# Mutating a nanobody against a LysR family regulator from Mogibacterium timidum

The surface this nanobody covered was largely helical, with hydrophobic and aromatic side chains set among charged ones. It belonged to a LysR family transcriptional regulator from Mogibacterium timidum, and the sequence used may represent just one domain.

Target sequence: MNDLQIDYFMAVATNSSFTKTSEELFVSQPAISKQIALMEKELGVKLFIRNNKRTELTEAGRRYYDFLADTRQRWETSSTRSQSSRELRVRL

Starting nanobody (VHH): QVQLVESGGGLVRTGGSLRLSCAASGSTSNILFWKWYRQAPGLQREWIATILISGIVEYASSVEGRFTGSRENEETVYLYLNNLEPEDTAVYYCEVKLIGSTESYWGQGTQVTVSS

Backbone model:
């Protein structure tokens, strides 16, 4: 899991929309979707429930989003991001 | 509720350099990303760069290689403008987006003028 994947996850979760995130970050929607899918594959869980009209967090996605939001001031260190990924896996 | 103040603009000659700053105050612990835009007279506002919470920076192709964004801390980002050309003359704005909010916050802008 890398910094870009976490950044895109946080943005999509905040917007509840891949389309709005694509527009806001000036990055193609397929590129964002690919990074989220790689993140989900690494974690072994889905983070979003997707349908044609809505983007919603799964329970695991909600827990990860809330965890990352709570540790925001620690985002400036790479060890904090690595610990966050391990801690989420323990919680799941 | 975040207030943004851009600074560092000025008059420079072609080929010159400037460093722009965007300083945030208020509830700054929740900033998700920072964006830089510019707007020349009579033109639409142009996206220039996004500084993500991780510190990764993404650039518009028009400025890649000449401009460098960086985050100093949770409250301040920079935009380094190098090899400036008259076409870079514009008001430069920053924008922030907060975690958990659909609202964005904007500064008043800082003027950059590049003379030939």
């Amino acid at each position: 899991m890398n910094d870009l994947q976490i950044d895109y996850f946080m943005a999509v979760a905040t917007n509840s929309s891949f389309t709005k995130t694509s527009e806001e970050l000036f990055v193609s929607q397929p590129a964002i979707s690919k990074q989220i899918a790689l993140m989900e594959k690494e974690l072994g869980v889905k983070l979003f429930i997707r349908n044609n009209k809505r983007t919603e967090l799964t329970e695991a996605g909600r827990r990860y989003y809330d965890f990352l939001a709570d540790t925001r001031q620690r985002w400036e260190t790479s060890s904090t991001r690595s610990q966050s990924s391990r801690e989420l896996r323990v919680r799941l | 509720q975040v207030q943004l103040v851009e600074s560092g603009g000025g008059l420079v000659r072609t080929g010159g350099s400037l460093r722009l700053s965007c300083a945030a105050s208020g509830s700054t612990s929740n900033i998700l990303f920072w964006k830089w835009y510019r707007q020349a007279p009579g033109l639409q506002r142009e996206w220039i760069a996004t500084i993500l919470i991780s510190g990764i920076v993404e650039y518009a192709s028009s400025v890649e290689g000449r401009f460098t964004g960086s985050r100093e801390n949770e409250e301040t980002v920079y935009l380094y403008l190098n090899n400036l050309e008259p076409e870079d003359t514009a008001v430069y704005y920053c924008e922030v987006k907060l975690i958990g909010s659909t609202e964005s916050y904007w500064g008043q802008g800082t003027q950059v003028t590049v003379s030939s």

Every structure here was computed, and so was every gain, loss or tie; nothing was measured. Numbering ran sequentially along each chain, without an antibody scheme. Each candidate was made from the best design so far, called the reference, and compared with it. All mutations were in the binder.

## K to N at position 35 and I to N at position 53

In the starting binder, K35 in CDR1 hydrogen-bonded to the backbone of target E24, and I53 in CDR2 rested against target R72. With both changed to asparagine, the candidate ranked lower and was dropped. It could not be placed reliably on the target. Lost reach at 35 or lost hydrophobic surface at 53 could have been responsible.

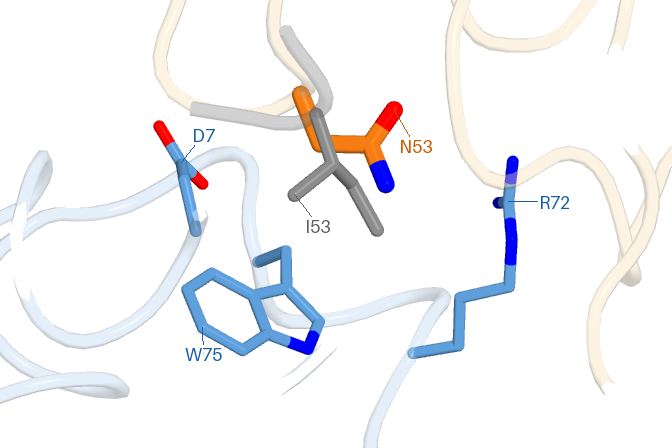
I to N at position 53, overlaid on the earlier pose near target D7, R72 and W75, with the old side chain gray, the new one orange and target residues blue. Here and below, any dashes link polar atoms that lie close in one sampled model; the text counts only contacts that most of the models share.

## S to K at position 29

Binder S29, in CDR1, only grazed target R72. Lysine left the prediction essentially level and was not kept. It brushed target R72 and Q73, probably too lightly to matter, and new polar contacts elsewhere brought no net benefit.

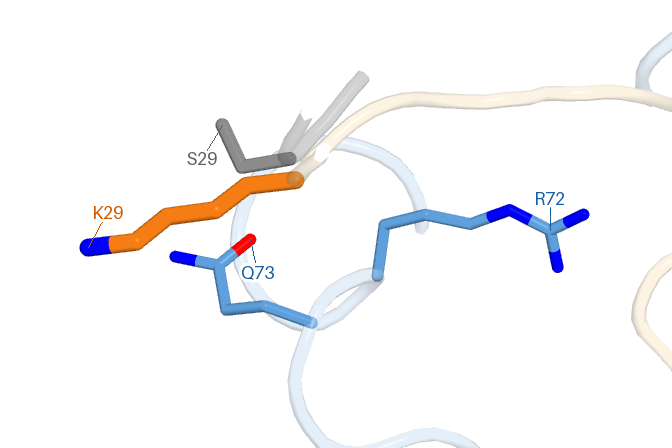
S to K at position 29, with target R72 and Q73.

## I to F at position 53 and I to H at position 56

Both isoleucines sat in CDR2, I53 against target R72 and I56 against target D3 and L4. This pair gave a predicted gain and became the reference.

F53 reached target W75 as well as R72, while H56 kept only L4, and binder E58 lost its hydrogen bond to target Y8. An aromatic ring plausibly suited the flat faces of arginine and tryptophan, but this candidate could not divide the credit between the mutations.

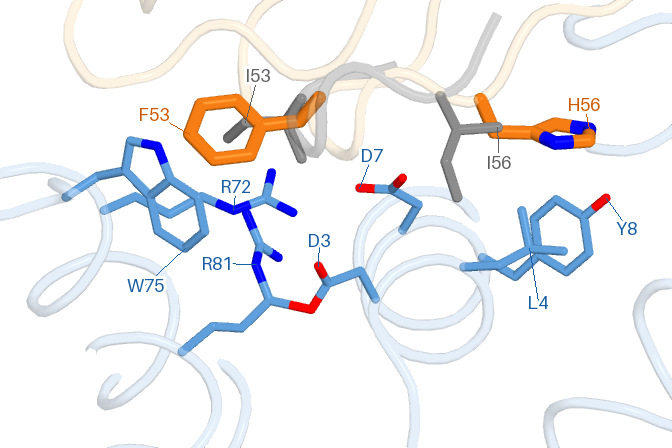
I to F at position 53 and I to H at position 56, with target residues including D3, L4, R72 and W75.

## K to R at position 97

In CDR3, K97 hydrogen-bonded to target N15 and formed a salt bridge with target E24, close to the like charge of target K20. Arginine made the modelled interaction stronger and was carried forward.

R97 kept those polar partners, and binder K35 traded its backbone hydrogen bond to E24 for a salt bridge. Arginine's broad guanidinium group may have spanned N15 and E24 more comfortably.

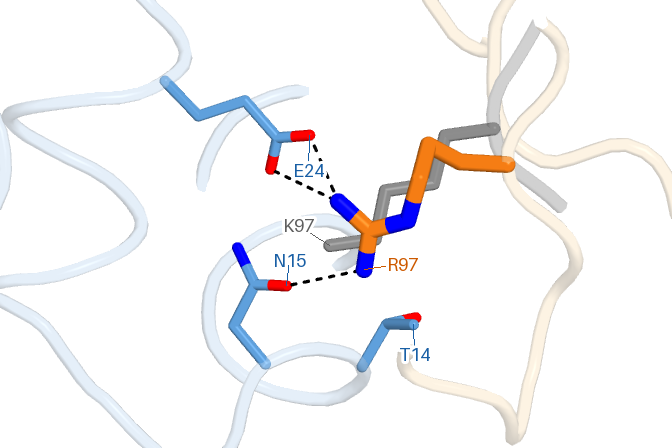
K to R at position 97, with target T14, N15 and E24.

## S to F at position 101

S101 in CDR3 had only a glancing contact with target T14. The phenylalanine candidate ranked about the same, so serine stayed. The ring also just skimmed T14, apparently finding nothing to bury itself against. Binder K35 returned to its backbone hydrogen bond with target E24.

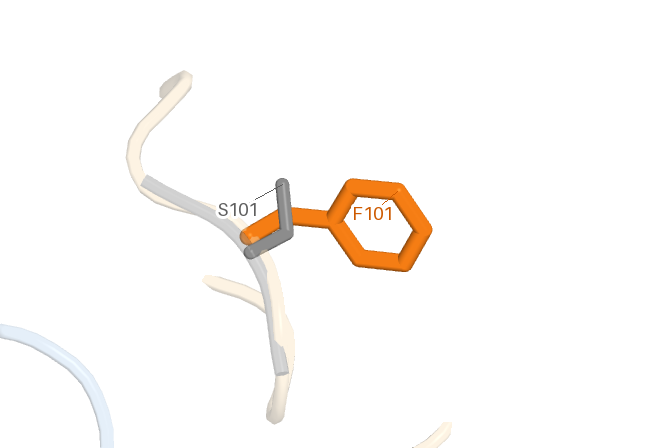
S to F at position 101, with no target residue near enough to draw.

## G to R at position 100

G100, also in CDR3, used its backbone to hydrogen-bond to target Y65. Arginine came out ahead in the prediction and joined the reference.

R100 preserved that bond, lay against Y65 and formed a salt bridge with target D66. Its long side chain seemed well matched to an aromatic ring with an acid next door.

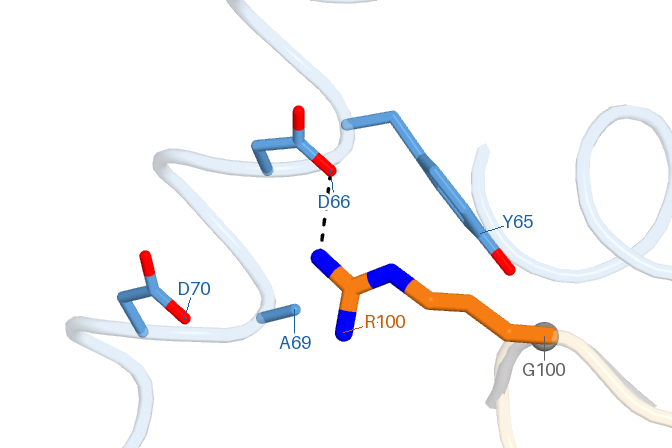
G to R at position 100, with target Y65, D66, A69 and D70.

## F to L at position 53

In the current reference's model, binder F53 nestled among target I6, M10, L68, R72 and W75, with a backbone hydrogen bond to target D7. Leucine caused a large predicted loss and was discarded.

Of those partners, L53 retained only W75, and binder K35 lost its contacts with target E24. Hydrophobicity alone did not seem sufficient: the pocket probably needed the ring's size and flat shape.

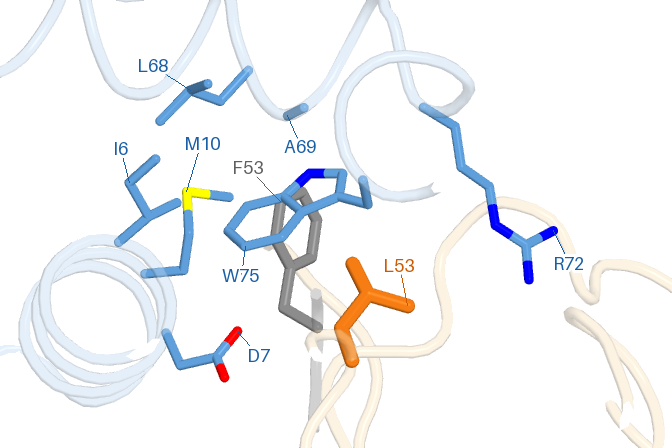
F to L at position 53, with target residues including I6, M10, L68, R72 and W75.

## F to D at position 53

The next mutation put an acid in place of the same ring, which lay between the target's hydrophobic residues and R72. The candidate ranked far lower, and F53 remained.

D53 formed salt bridges with target R72 and R81, but sat near the like charge of target D7 and gave up the hydrophobic partners. Binder E74 also lost its bridge to R72. The new ion pairs apparently could not repay the emptied pocket.

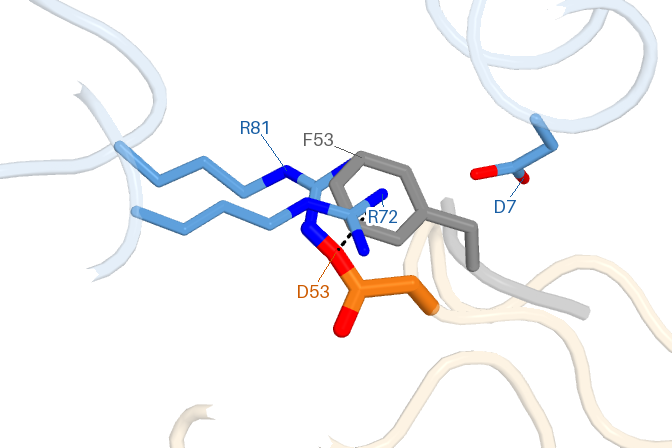
D at position 53 with the earlier F-bearing binder overlaid on the new pose, beside target D7, R72 and R81.

## S to R at position 101

Binder S101, still barely in reach of target T14, was changed to arginine. The predicted effect was neutral, and the mutation was not adopted. R101 was no more engaged than phenylalanine had been, suggesting an exposed position. Binder K35 again lost its salt bridge to target E24 without an evident net cost.

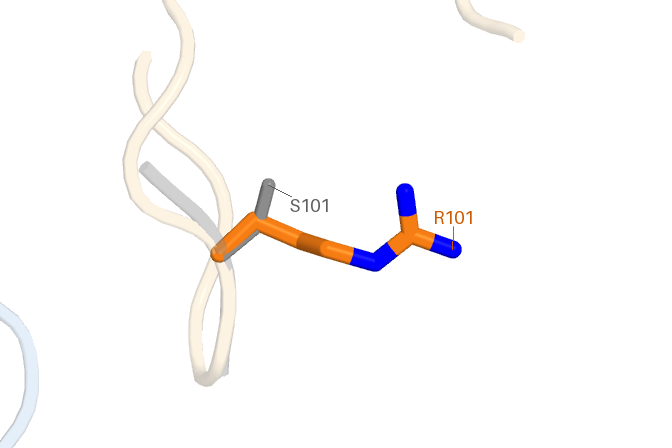
S to R at position 101, with no target residue close enough to show.

## L to D at position 98 and S to A at position 101

These CDR3 residues each made only marginal contact with target T14. Changed together, they left the modelled interaction much weaker, and both were rejected.

D98 still grazed T14, while A101 had no consistent partner. Elsewhere, binder R100 lost its backbone bond to target Y65, I99 lost target A69, and K35 stopped packing against target E24. A disturbed CDR3 shape could explain this, though neither mutation was tested alone.

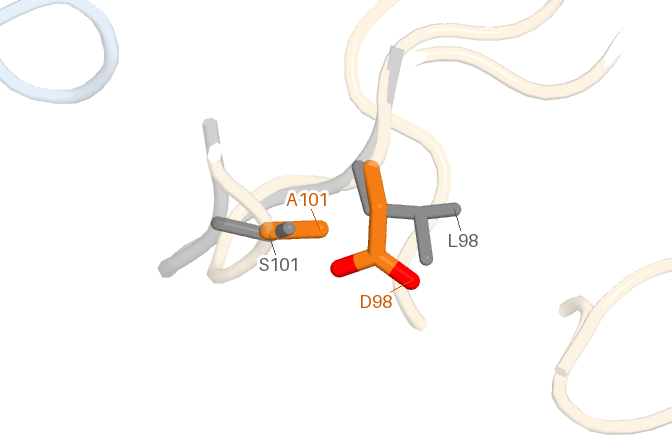
L to D at position 98 and S to A at position 101, with the earlier binder overlaid on the new pose and no target residue near enough to draw.

## I to M at position 31

I31 in CDR1 hydrogen-bonded to target R72 through its backbone. Methionine produced neither a predicted gain nor a loss, so isoleucine stayed. M31 made the same bond, as might be expected of a contact that did not use the side chain.

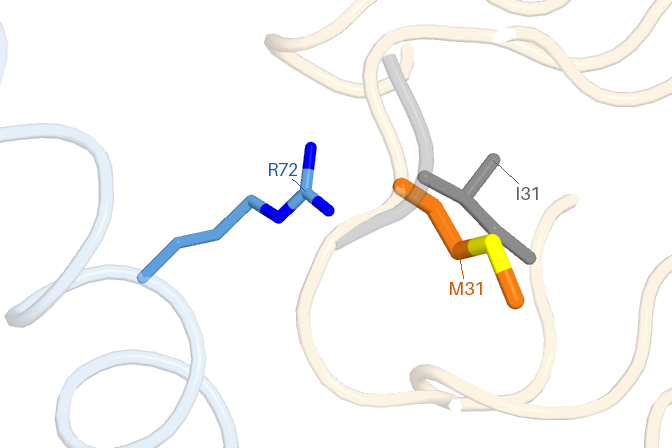
I to M at position 31, with target R72.

## I to M at position 31 and R to S at position 100

Here the binder's I31, with its backbone bond to target R72, was changed along with R100, which engaged target Y65 and D66. The candidate fell far behind in the prediction and was set aside.

M31 kept its bond, but S100 hardly touched Y65 and had no salt bridge. Binder F33 and K35 also lost packing against target L25 and E24, respectively. Since methionine alone had been neutral, losing the arginine was the likely cause.

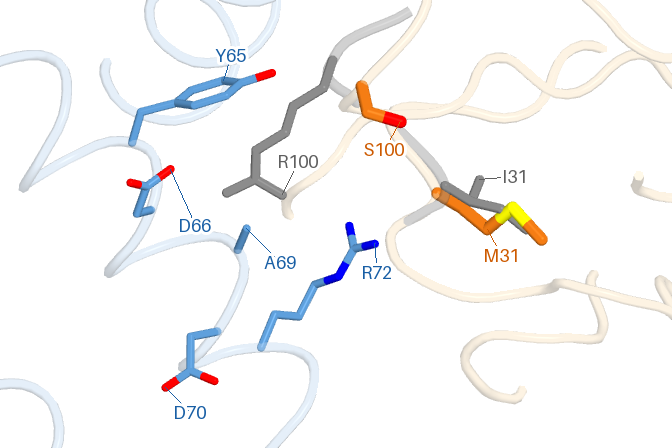
R to S at position 100 and I to M at position 31, with target residues including Y65, D66 and R72.

## T to R at position 102

T102 in CDR3 had no lasting contact with the target. Arginine here ranked lower and was not retained. R102 did add a hydrogen bond to the backbone of target N15, so the contacts did not explain the predicted loss.

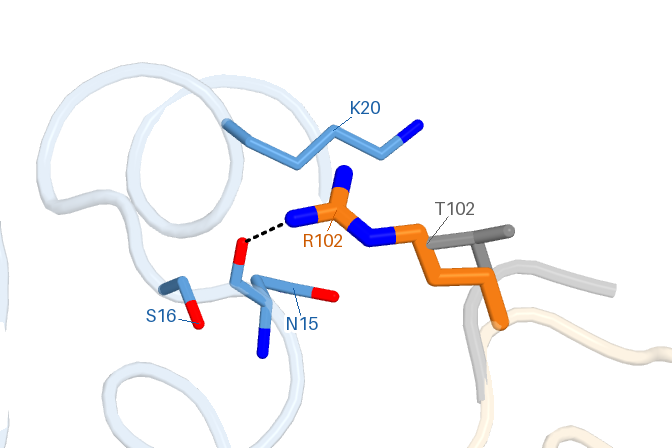
T to R at position 102, with target N15, S16 and K20.

## I to W at position 99

The binder's I99, in CDR3, fitted against target M10, Y65 and A69. Tryptophan brought a large predicted loss, leaving the reference unchanged. W99 still touched Y65 and A69 but no longer M10. The bulky indole probably could not settle into the space that isoleucine filled.

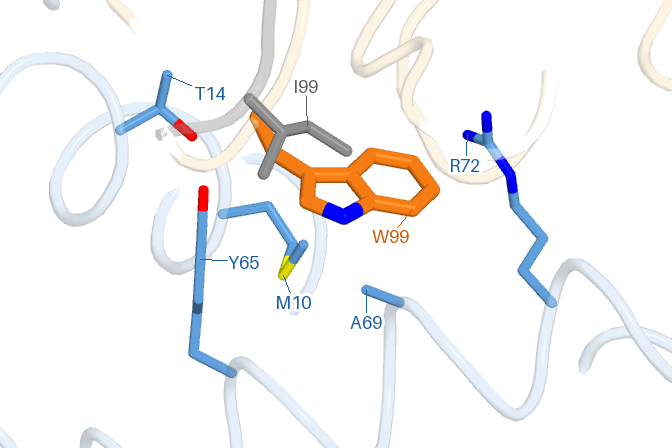
I to W at position 99, with target residues including M10, Y65 and A69.

## S to N at position 54

S54 in CDR2 lay against target D3 and hydrogen-bonded to target D7 through both backbone and side chain. With asparagine, the modelled interaction became far weaker, and serine was kept. No dependable binding pose emerged. The site may have required a small hydroxyl donor, with little room for a longer amide.

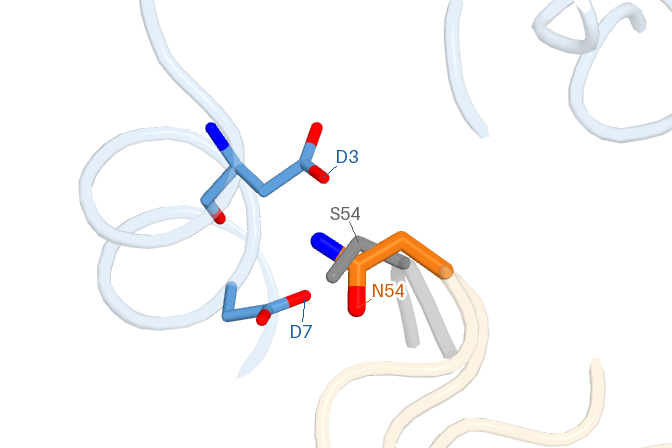
S to N at position 54, overlaid on the earlier pose beside target D3 and D7.

## F to M at position 53 and S to D at position 54

This candidate replaced both the binder ring beside target W75 and the serine bonded to target D7. It ranked far lower and was abandoned.

Again the binder's placement was uncertain. Methionine lacked the flat ring, and aspartate would have brought negative charge toward target D3 and D7. Either could have contributed.

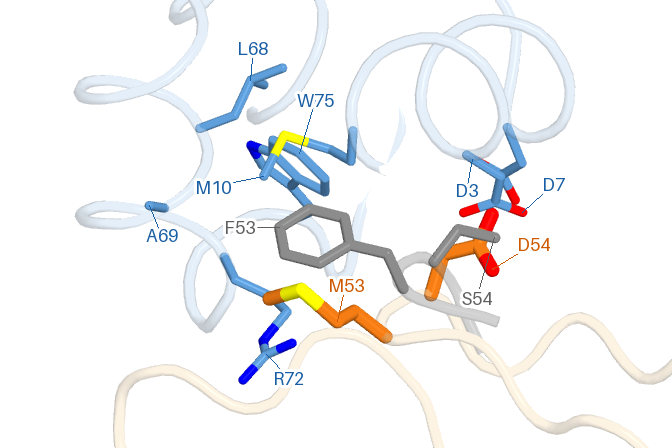
F to M at position 53 and S to D at position 54, overlaid on the earlier pose near target residues including D3, D7, M10 and W75.

## R to P at position 97

Binder R97 linked target N15 and E24 through a hydrogen bond and a salt bridge. Proline came out behind in the prediction, so arginine remained. P97 scarcely reached E24, and binder K35 stopped packing against it. Losing a long, positive hydrogen-bond donor was the likely cost, perhaps compounded by proline's backbone constraints.

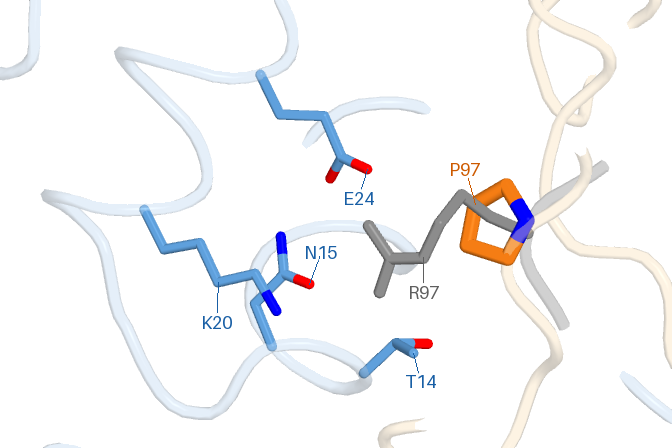
R to P at position 97, with target T14, N15, K20 and E24.

## L to F at position 98

L98 in CDR3 touched target T14 only faintly. Phenylalanine tied with the reference in the prediction and was not carried forward. F98 was similarly peripheral, while binder L32 gained target A11 and K35 lost target E24. Another hydrophobic residue seemed acceptable here without offering any advantage.

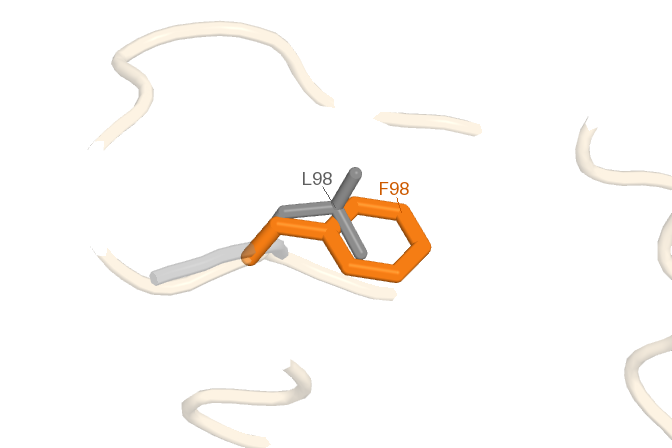
L to F at position 98, with no target residue close enough to draw.

## The final design and what the target favored

Final nanobody: QVQLVESGGGLVRTGGSLRLSCAASGSTSNILFWKWYRQAPGLQREWIATILFSGHVEYASSVEGRFTGSRENEETVYLYLNNLEPEDTAVYYCEVRLIRSTESYWGQGTQVTVSS

The best design carried I to F at position 53, I to H at position 56, K to R at position 97 and G to R at position 100. It ranked far higher than the start, with a confidently predicted interface.

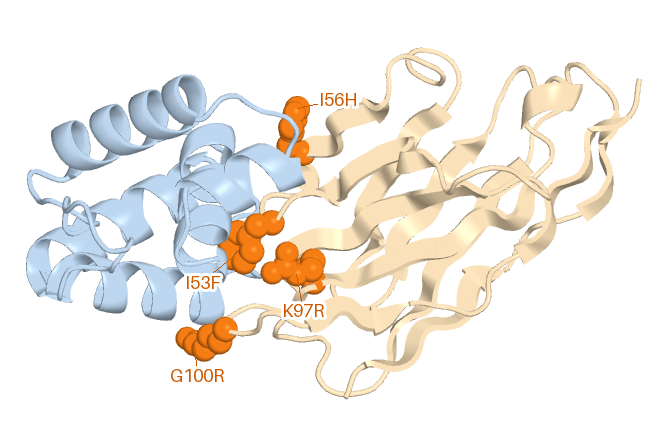
The final complex, with the target pale blue, the binder pale orange and side chains that differ from the start as orange spheres.

In CDR2, the predictions favored an aromatic ring at binder position 53, filling the pocket of target I6, M10, L68, R72 and W75, and a small serine at 54 bonded to target D7. The value of binder H56 remained unresolved.

In CDR3, they favored arginine at 97 for target N15 and E24, a compact hydrophobic isoleucine at 99 for target M10, Y65 and A69, and arginine at 100 for target Y65 and D66. Binder L32, F33 and W47, never varied, added packing against target M10, L25 and F26, respectively.

The predictions argued against leucine or aspartate at binder position 53, asparagine at 54, proline at 97, tryptophan at 99, serine at 100, arginine at 102, and aspartate at 98 combined with alanine at 101. Larger side chains at 29, 98 and 101 earned nothing. Overall, they favored a well-filled hydrophobic pocket and arginines placed where the target offered an acidic partner.